# A nanobody against a bacterial DUF3224 domain-containing protein

A tryptophan on one strand of the target, a bacterial DUF3224 domain-containing protein, gathers both framework and CDR3 side chains of the starting nanobody around its ring. Nearby strands offer nonpolar surface interspersed with charged groups. All structures and outcomes here are computed rather than measured, with binding predicted from a model's score for the interface.

Target sequence: MTELPKKTTVATFAITQWDETVTHEPKAGEGGAKMARVVVRKTFSGPLEATSVADVLTARGEGGAGYLASELVDGTLDGRRGTFVLQHGGIDDGGTQRAFGCVVAGSGTGQLRGLRGDVVYAHDESGARITLTYSLES

Starting nanobody: QVQLVESGGGLVQAGDSLRLSCAASGRTDGIDQMGWFRQAPGKERERVASIGVYDDKPDYADSVKGRFTISRDNAKRTLYLQMNTLKPEDTAVYYCAAFWLGILSYWGQGTQVTVSS

Here is the predicted structure of the unmutated complex.
Amino acid sequence: MTELPKKTTVATFAITQWDETVTHEPKAGEGGAKMARVVVRKTFSGPLEATSVADVLTARGEGGAGYLASELVDGTLDGRRGTFVLQHGGIDDGGTQRAFGCVVAGSGTGQLRGLRGDVVYAHDESGARITLTYSLES
Amino acid sequence: QVQLVESGGGLVQAGDSLRLSCAASGRTDGIDQMGWFRQAPGKERERVASIGVYDDKPDYADSVKGRFTISRDNAKRTLYLQMNTLKPEDTAVYYCAAFWLGILSYWGQGTQVTVSS
């Protein structure tokens, strides 16, 4: 198996829309999780100049929460114009936060056809950011 | 978990100003964005303004640009919303929100703002 050349790109982002619809509420005193669907829109700045819309499923219980997201990104990645889909999630278990995600293979359009890779959403002292480690297949 | 408590709401006249505060306590590590949302009776909750925790870069809904200013005091762990030139359509419950990864949200219980004409 031959590994394709990969590039790492880091961009910042900000929320421009957050619309939640609660889909399940636990009964009082039972414990359990509140669940919701959320539509989230973002703008990205830097080597990724883009906008996105994400369909998100969240769950929140006592002491922990998590999300799964499917996100359509539209813009320019390292000078290449197109769209692509990210699928990602995160878990906050009260002591540890974990996030994961990838580019959905085959989702790229335009100059981003053949895009594949991994994505990590994270934060640090310089801001909220997305890190893509990707390749382009032909 | 982060806890958020809003204060500063009240009844004011159109054209008045009001300043909302949101005190954050508990576990705040991992929060990368904060914001103010509002919900009027019979309407869906909408974003009013947001701010990046690490870069203090604000973003505003079109309906409030030029009238509202979001800011933070990191040392006091407090988020502010300065609301100037208030209009009756600004009447709503205002919620403080904090976000992990721009997606997973944490909310206060809200503070009522009522603007009479």

Numbering is sequential along each chain and follows no antibody scheme. Every change is made in the nanobody, and each variant is built on and compared with the reference, the best design so far.

## CDR3 and the flanking loops

The first variant carries L104F, at a CDR3 leucine that lies against target A65, G66 and Y67. Predicted affinity falls. The model cannot place the variant reliably, so a poor fit of the larger ring is only an inference.

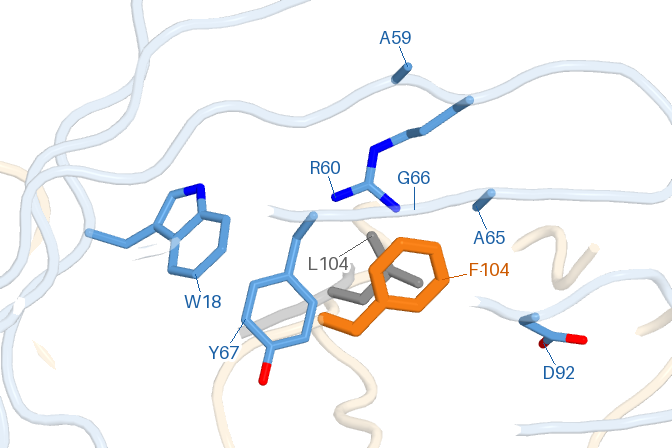
L104F beside target A65, G66 and Y67, with the old side chain gray, the new one orange and target residues blue. The close-ups each come from a single predicted structure, whose polar contacts are dashed; the text counts only contacts that most of the models share.

Y54T removes a CDR2 ring that hydrogen-bonds to target H123 and rests on H123 through E125, while G102N enlarges a CDR3 glycine that grazes target F13, I15, W18 and V40. The pair is predicted to diminish binding sharply. No dependable structure emerges; lost loop contacts or reduced backbone freedom could be responsible.

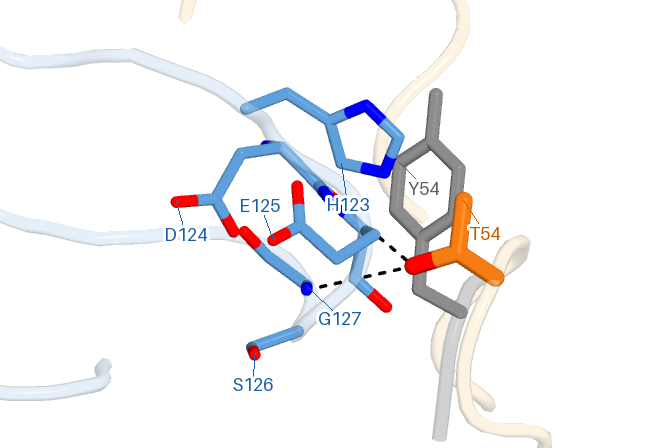
Y54T beside the target loop from H123 to G127.

In CDR1, R27 forms a salt bridge with target D92 and a hydrogen bond to the G94 backbone. R27K is combined with L104E, at the leucine covering target A65 through Y67. The variant is inferior by the score, and its placement is uncertain. Lysine keeps the charge but has less reach, and glutamate may be costly to bury.

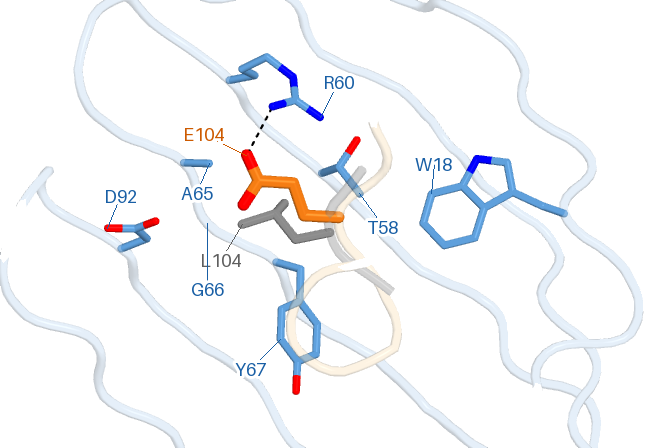
L104E with target R60, A65, G66 and Y67.

R27M removes the charge facing target D92, and F99Y adds a hydroxyl to the CDR3 ring that contacts target I15 and W18. Predicted affinity falls steeply. Without a trustworthy geometry, the missing salt bridge and a polar group in a nonpolar patch are both plausible causes.

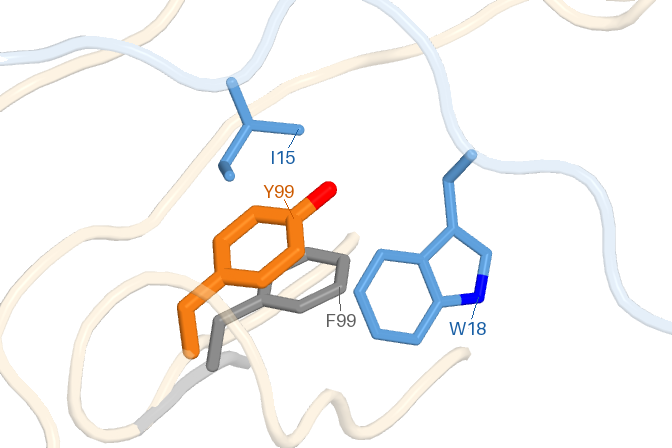
F99Y next to target I15 and W18.

Y54F deletes the hydroxyl of the tyrosine bonded to target H123, and F99Q replaces the ring on target I15 and W18 with an amide. Together they are predicted to destabilize the complex. The binding mode is unresolved, though either change could forfeit a useful contact. The starting design remains the reference.

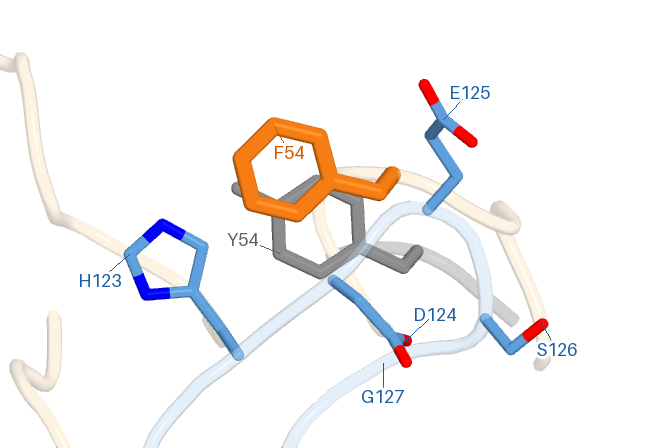
Y54F near target H123, D124 and E125.

## The strand surface around target W18, R60 and D92

L101W and S105N both alter CDR3, where the leucine touches target Y67, Y121 and A122, and the serine meets target W18 and bonds through its backbone to R60. Predicted affinity falls. The tryptophan reaches target G90, I91, Q97 and A99, and the asparagine adds a hydrogen bond to R60. However, binder W100 loses G90 and I91, and binder G30 loses its bond to target H123, suggesting that the new ring competes with its neighbor.

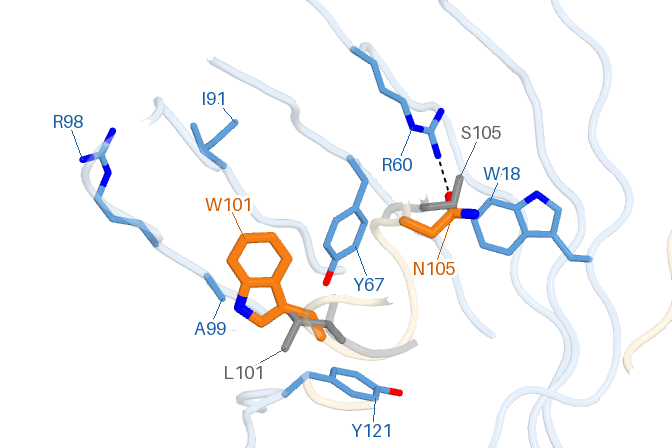
L101W and S105N among target W18, R60, Y67, I91 and Y121.

F99W enlarges the ring on target I15 and W18, while Y106R replaces a CDR3 tyrosine that leans on target R60 and hydrogen-bonds to D92. Predicted binding is essentially unchanged, and the reference stands. The tryptophan keeps only I15, and the arginine sits near the like-charged R60. Binder L101 gains target Q97 while binder W100 sheds contacts; this does not readily explain the tolerance.

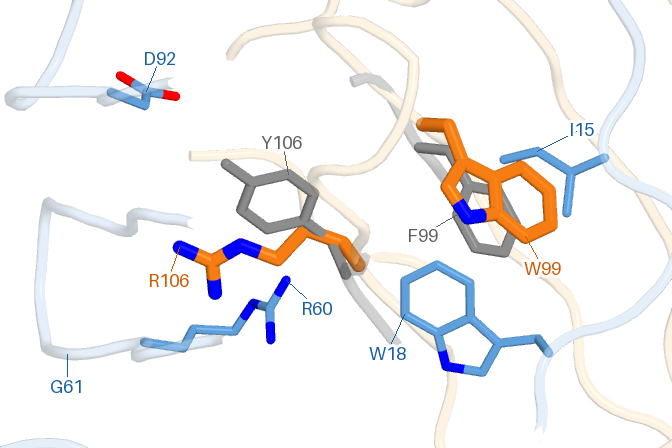
Y106R and F99W with target I15, W18, R60 and D92.

I103V trims a CDR3 side chain touching target K42 and Y67, and S105P replaces the serine at target W18 and R60. This variant is superior by the score and becomes the reference. The valine contacts target V56 and Y67 and bonds through its backbone to W18, while the proline preserves the serine's contacts. A stiffer, better-seated loop is a possible reason, but neither change is tested alone.

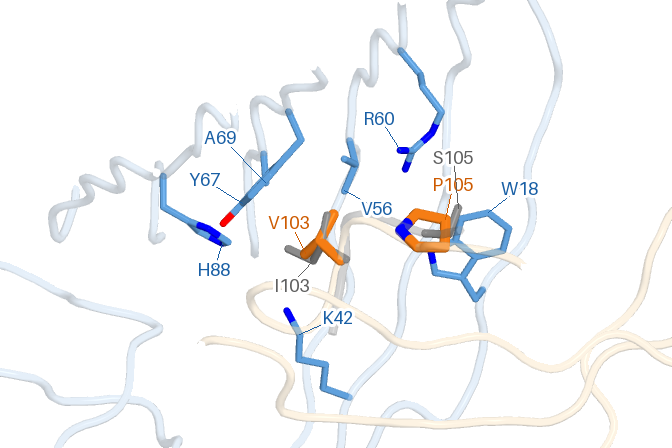
I103V and S105P amid target W18, K42, V56, R60 and Y67.

G52N adds a side chain at a CDR2 position with no persistent contact, and W100R replaces the CDR3 indole lying across target G90, I91, D92 and Q97. Predicted affinity rises, and both changes are carried forward. The nanobody shifts, with the asparagine hydrogen-bonding to the target A128 backbone and the arginine forming a salt bridge with D92. Binder F37 moves from target W18 to I15. Either new polar anchor, or the repositioning itself, may account for the gain.

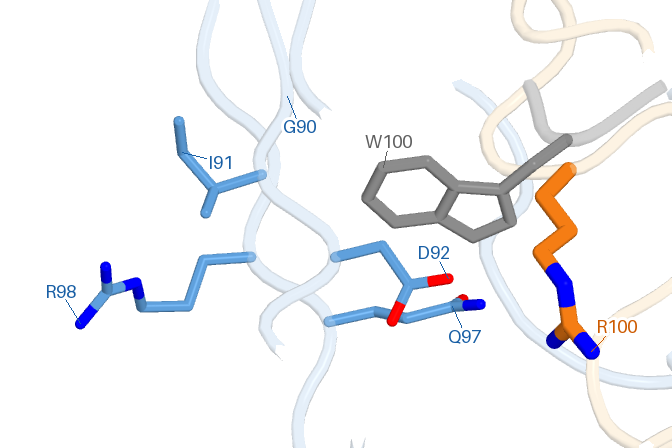
W100R beside target G90, I91, D92 and Q97.

## The region of target Y67 and the loop beyond Y121

L104F is now made in the new reference, where the leucine contacts target T58, A65, G66 and Y67. The change is predicted to destabilize the complex severely. The ring retains those partners and adds target R60, and binder D32 and G102 gain bonds to target H123, so the contacts do not explain the loss. Leucine's shape may simply suit this surface better.

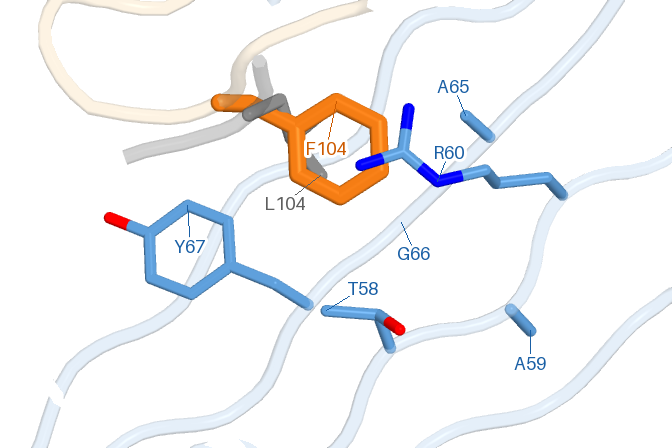
L104F against target T58, R60, A65, G66 and Y67.

G102D puts a charge where glycine skims target F13, I15 and A122, and P105S restores serine at target W18 and R60. By the score, the result is inferior. The serine keeps the proline's contacts. The aspartate pairs with target K42 but lies among F13, Y67 and Y121, close to the acidic E71. Burial and repulsion may outweigh the salt bridge, or the loop may miss proline's rigidity.

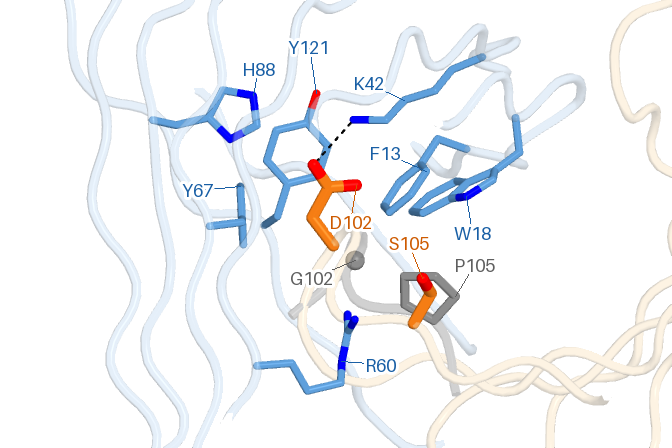
G102D and P105S with target F13, W18, K42, R60 and Y121.

Y54Q replaces a ring now resting on target T12, S126, G127 and R129, and G102M extends the glycine near target F13. A large fall in predicted affinity follows. The glutamine touches target E125 and G127, and the methionine reaches F13, Y121 and A128. Filling that space apparently does not repay the loss of the tyrosine or of glycine's flexibility.

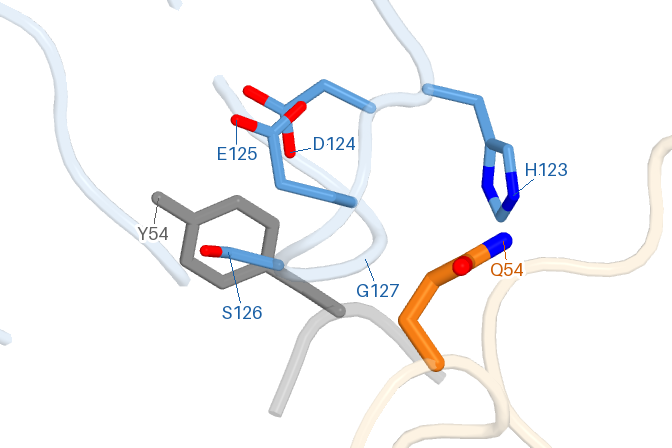
Y54Q near target E125, S126 and G127, with the old binder overlaid on the new pose.

D55L and D59Y replace CDR2 aspartates, the former brushing target T12 and the latter A14 and T43. They are predicted to diminish binding greatly. The leucine finds no stable partner, while the tyrosine meets target E125 and S126 in a shifted pose. Binder R47 loses its backbone pairing with target T16, and binder F37 leaves I15, suggesting that the new arrangement sacrifices framework contacts.

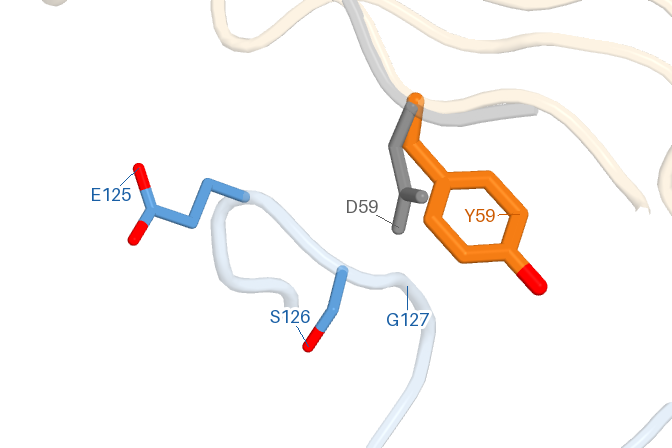
D59Y by target E125, S126 and G127, with the old binder superimposed on the new pose.

## The recess at target K42

V53E alters a CDR2 valine touching target G127, and V103Y enlarges the valine against target W18, V56 and Y67. Predicted affinity falls. The glutamate makes no lasting contact, whereas the tyrosine hydrogen-bonds to target K42 and sits among V40, V56, Y67, H88 and Y121. Crowding by the ring or loss of the CDR2 contact could underlie the decline.

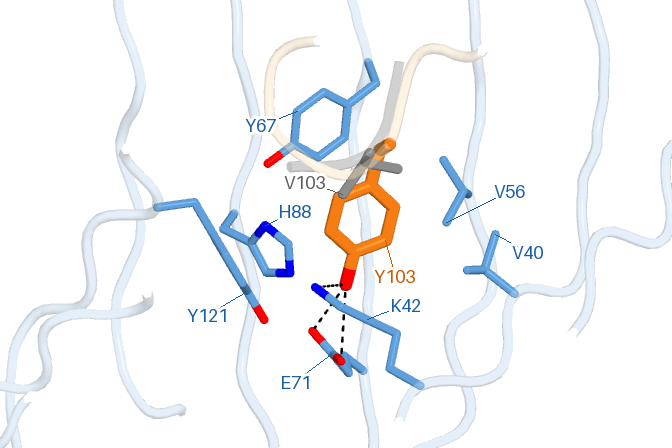
V103Y among target V40, K42, V56, Y67, H88 and Y121.

V103N alone places a small amide where the valine meets target W18, V56 and Y67. It is predicted to boost binding and is retained. The asparagine hydrogen-bonds to target K42 and Y67, probably satisfying polar groups that valine cannot, with little added bulk. Elsewhere, binder Q1 and Y106 gain bonds to target D92, while binder R27 loses its bond to G94 and binder L101 leaves Y67.

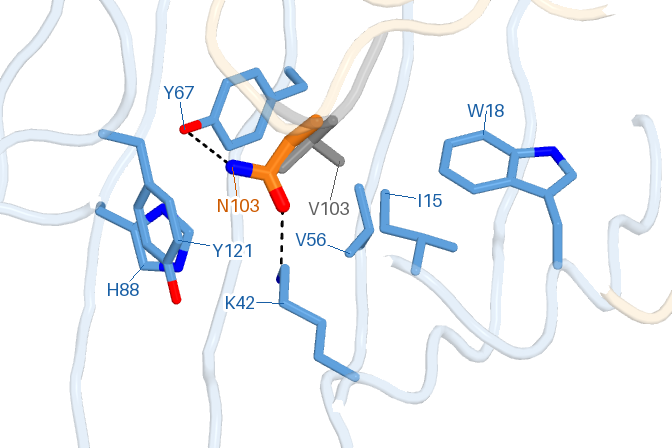
V103N with target W18, K42, V56 and Y67.

## The whole interface

The best design combines G52N, W100R, I103N (by way of valine) and S105P, and is far superior to the start by the score. Its interface is modelled with confidence.

Final nanobody: QVQLVESGGGLVQAGDSLRLSCAASGRTDGIDQMGWFRQAPGKERERVASINVYDDKPDYADSVKGRFTISRDNAKRTLYLQMNTLKPEDTAVYYCAAFRLGNLPYWGQGTQVTVSS

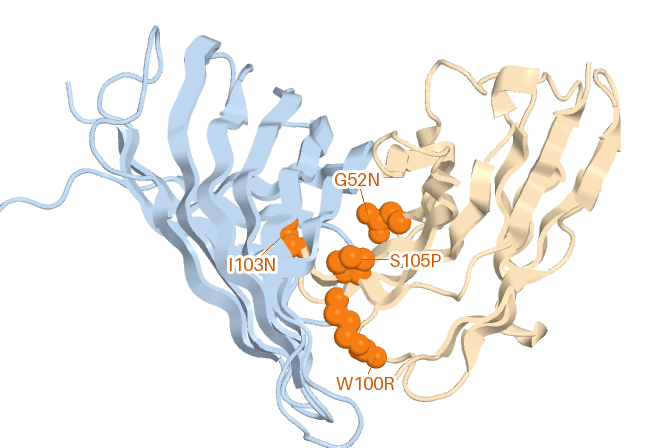
The final complex, with the target pale blue, the binder pale orange and side chains that differ from the start as orange spheres.

The predictions favor a binder that surrounds target D92 with positive charge and hydrogen bonds, supplied here by R27, R100, Q1 and Y106. They also favor a compact amide at binder position 103, facing target K42 and Y67, the only gain traced to a single change. Binder N52 holds the target A128 backbone, and framework R45 and R47 pair with the backbone of target W18 and T16. Nonpolar packing comes from binder F37 and F99 on target I15, P105 and W107 on target W18, L101 on target G90 and I91, and L104 on target A65 through Y67.

The clearest change to avoid is phenylalanine at binder position 104. The predictions also lean toward keeping binder G102, Y54, a nonpolar ring at 99 and the CDR2 aspartates, although that evidence comes only from paired changes. At this site, bulkier side chains that reach more of the target often bring no rise in predicted affinity.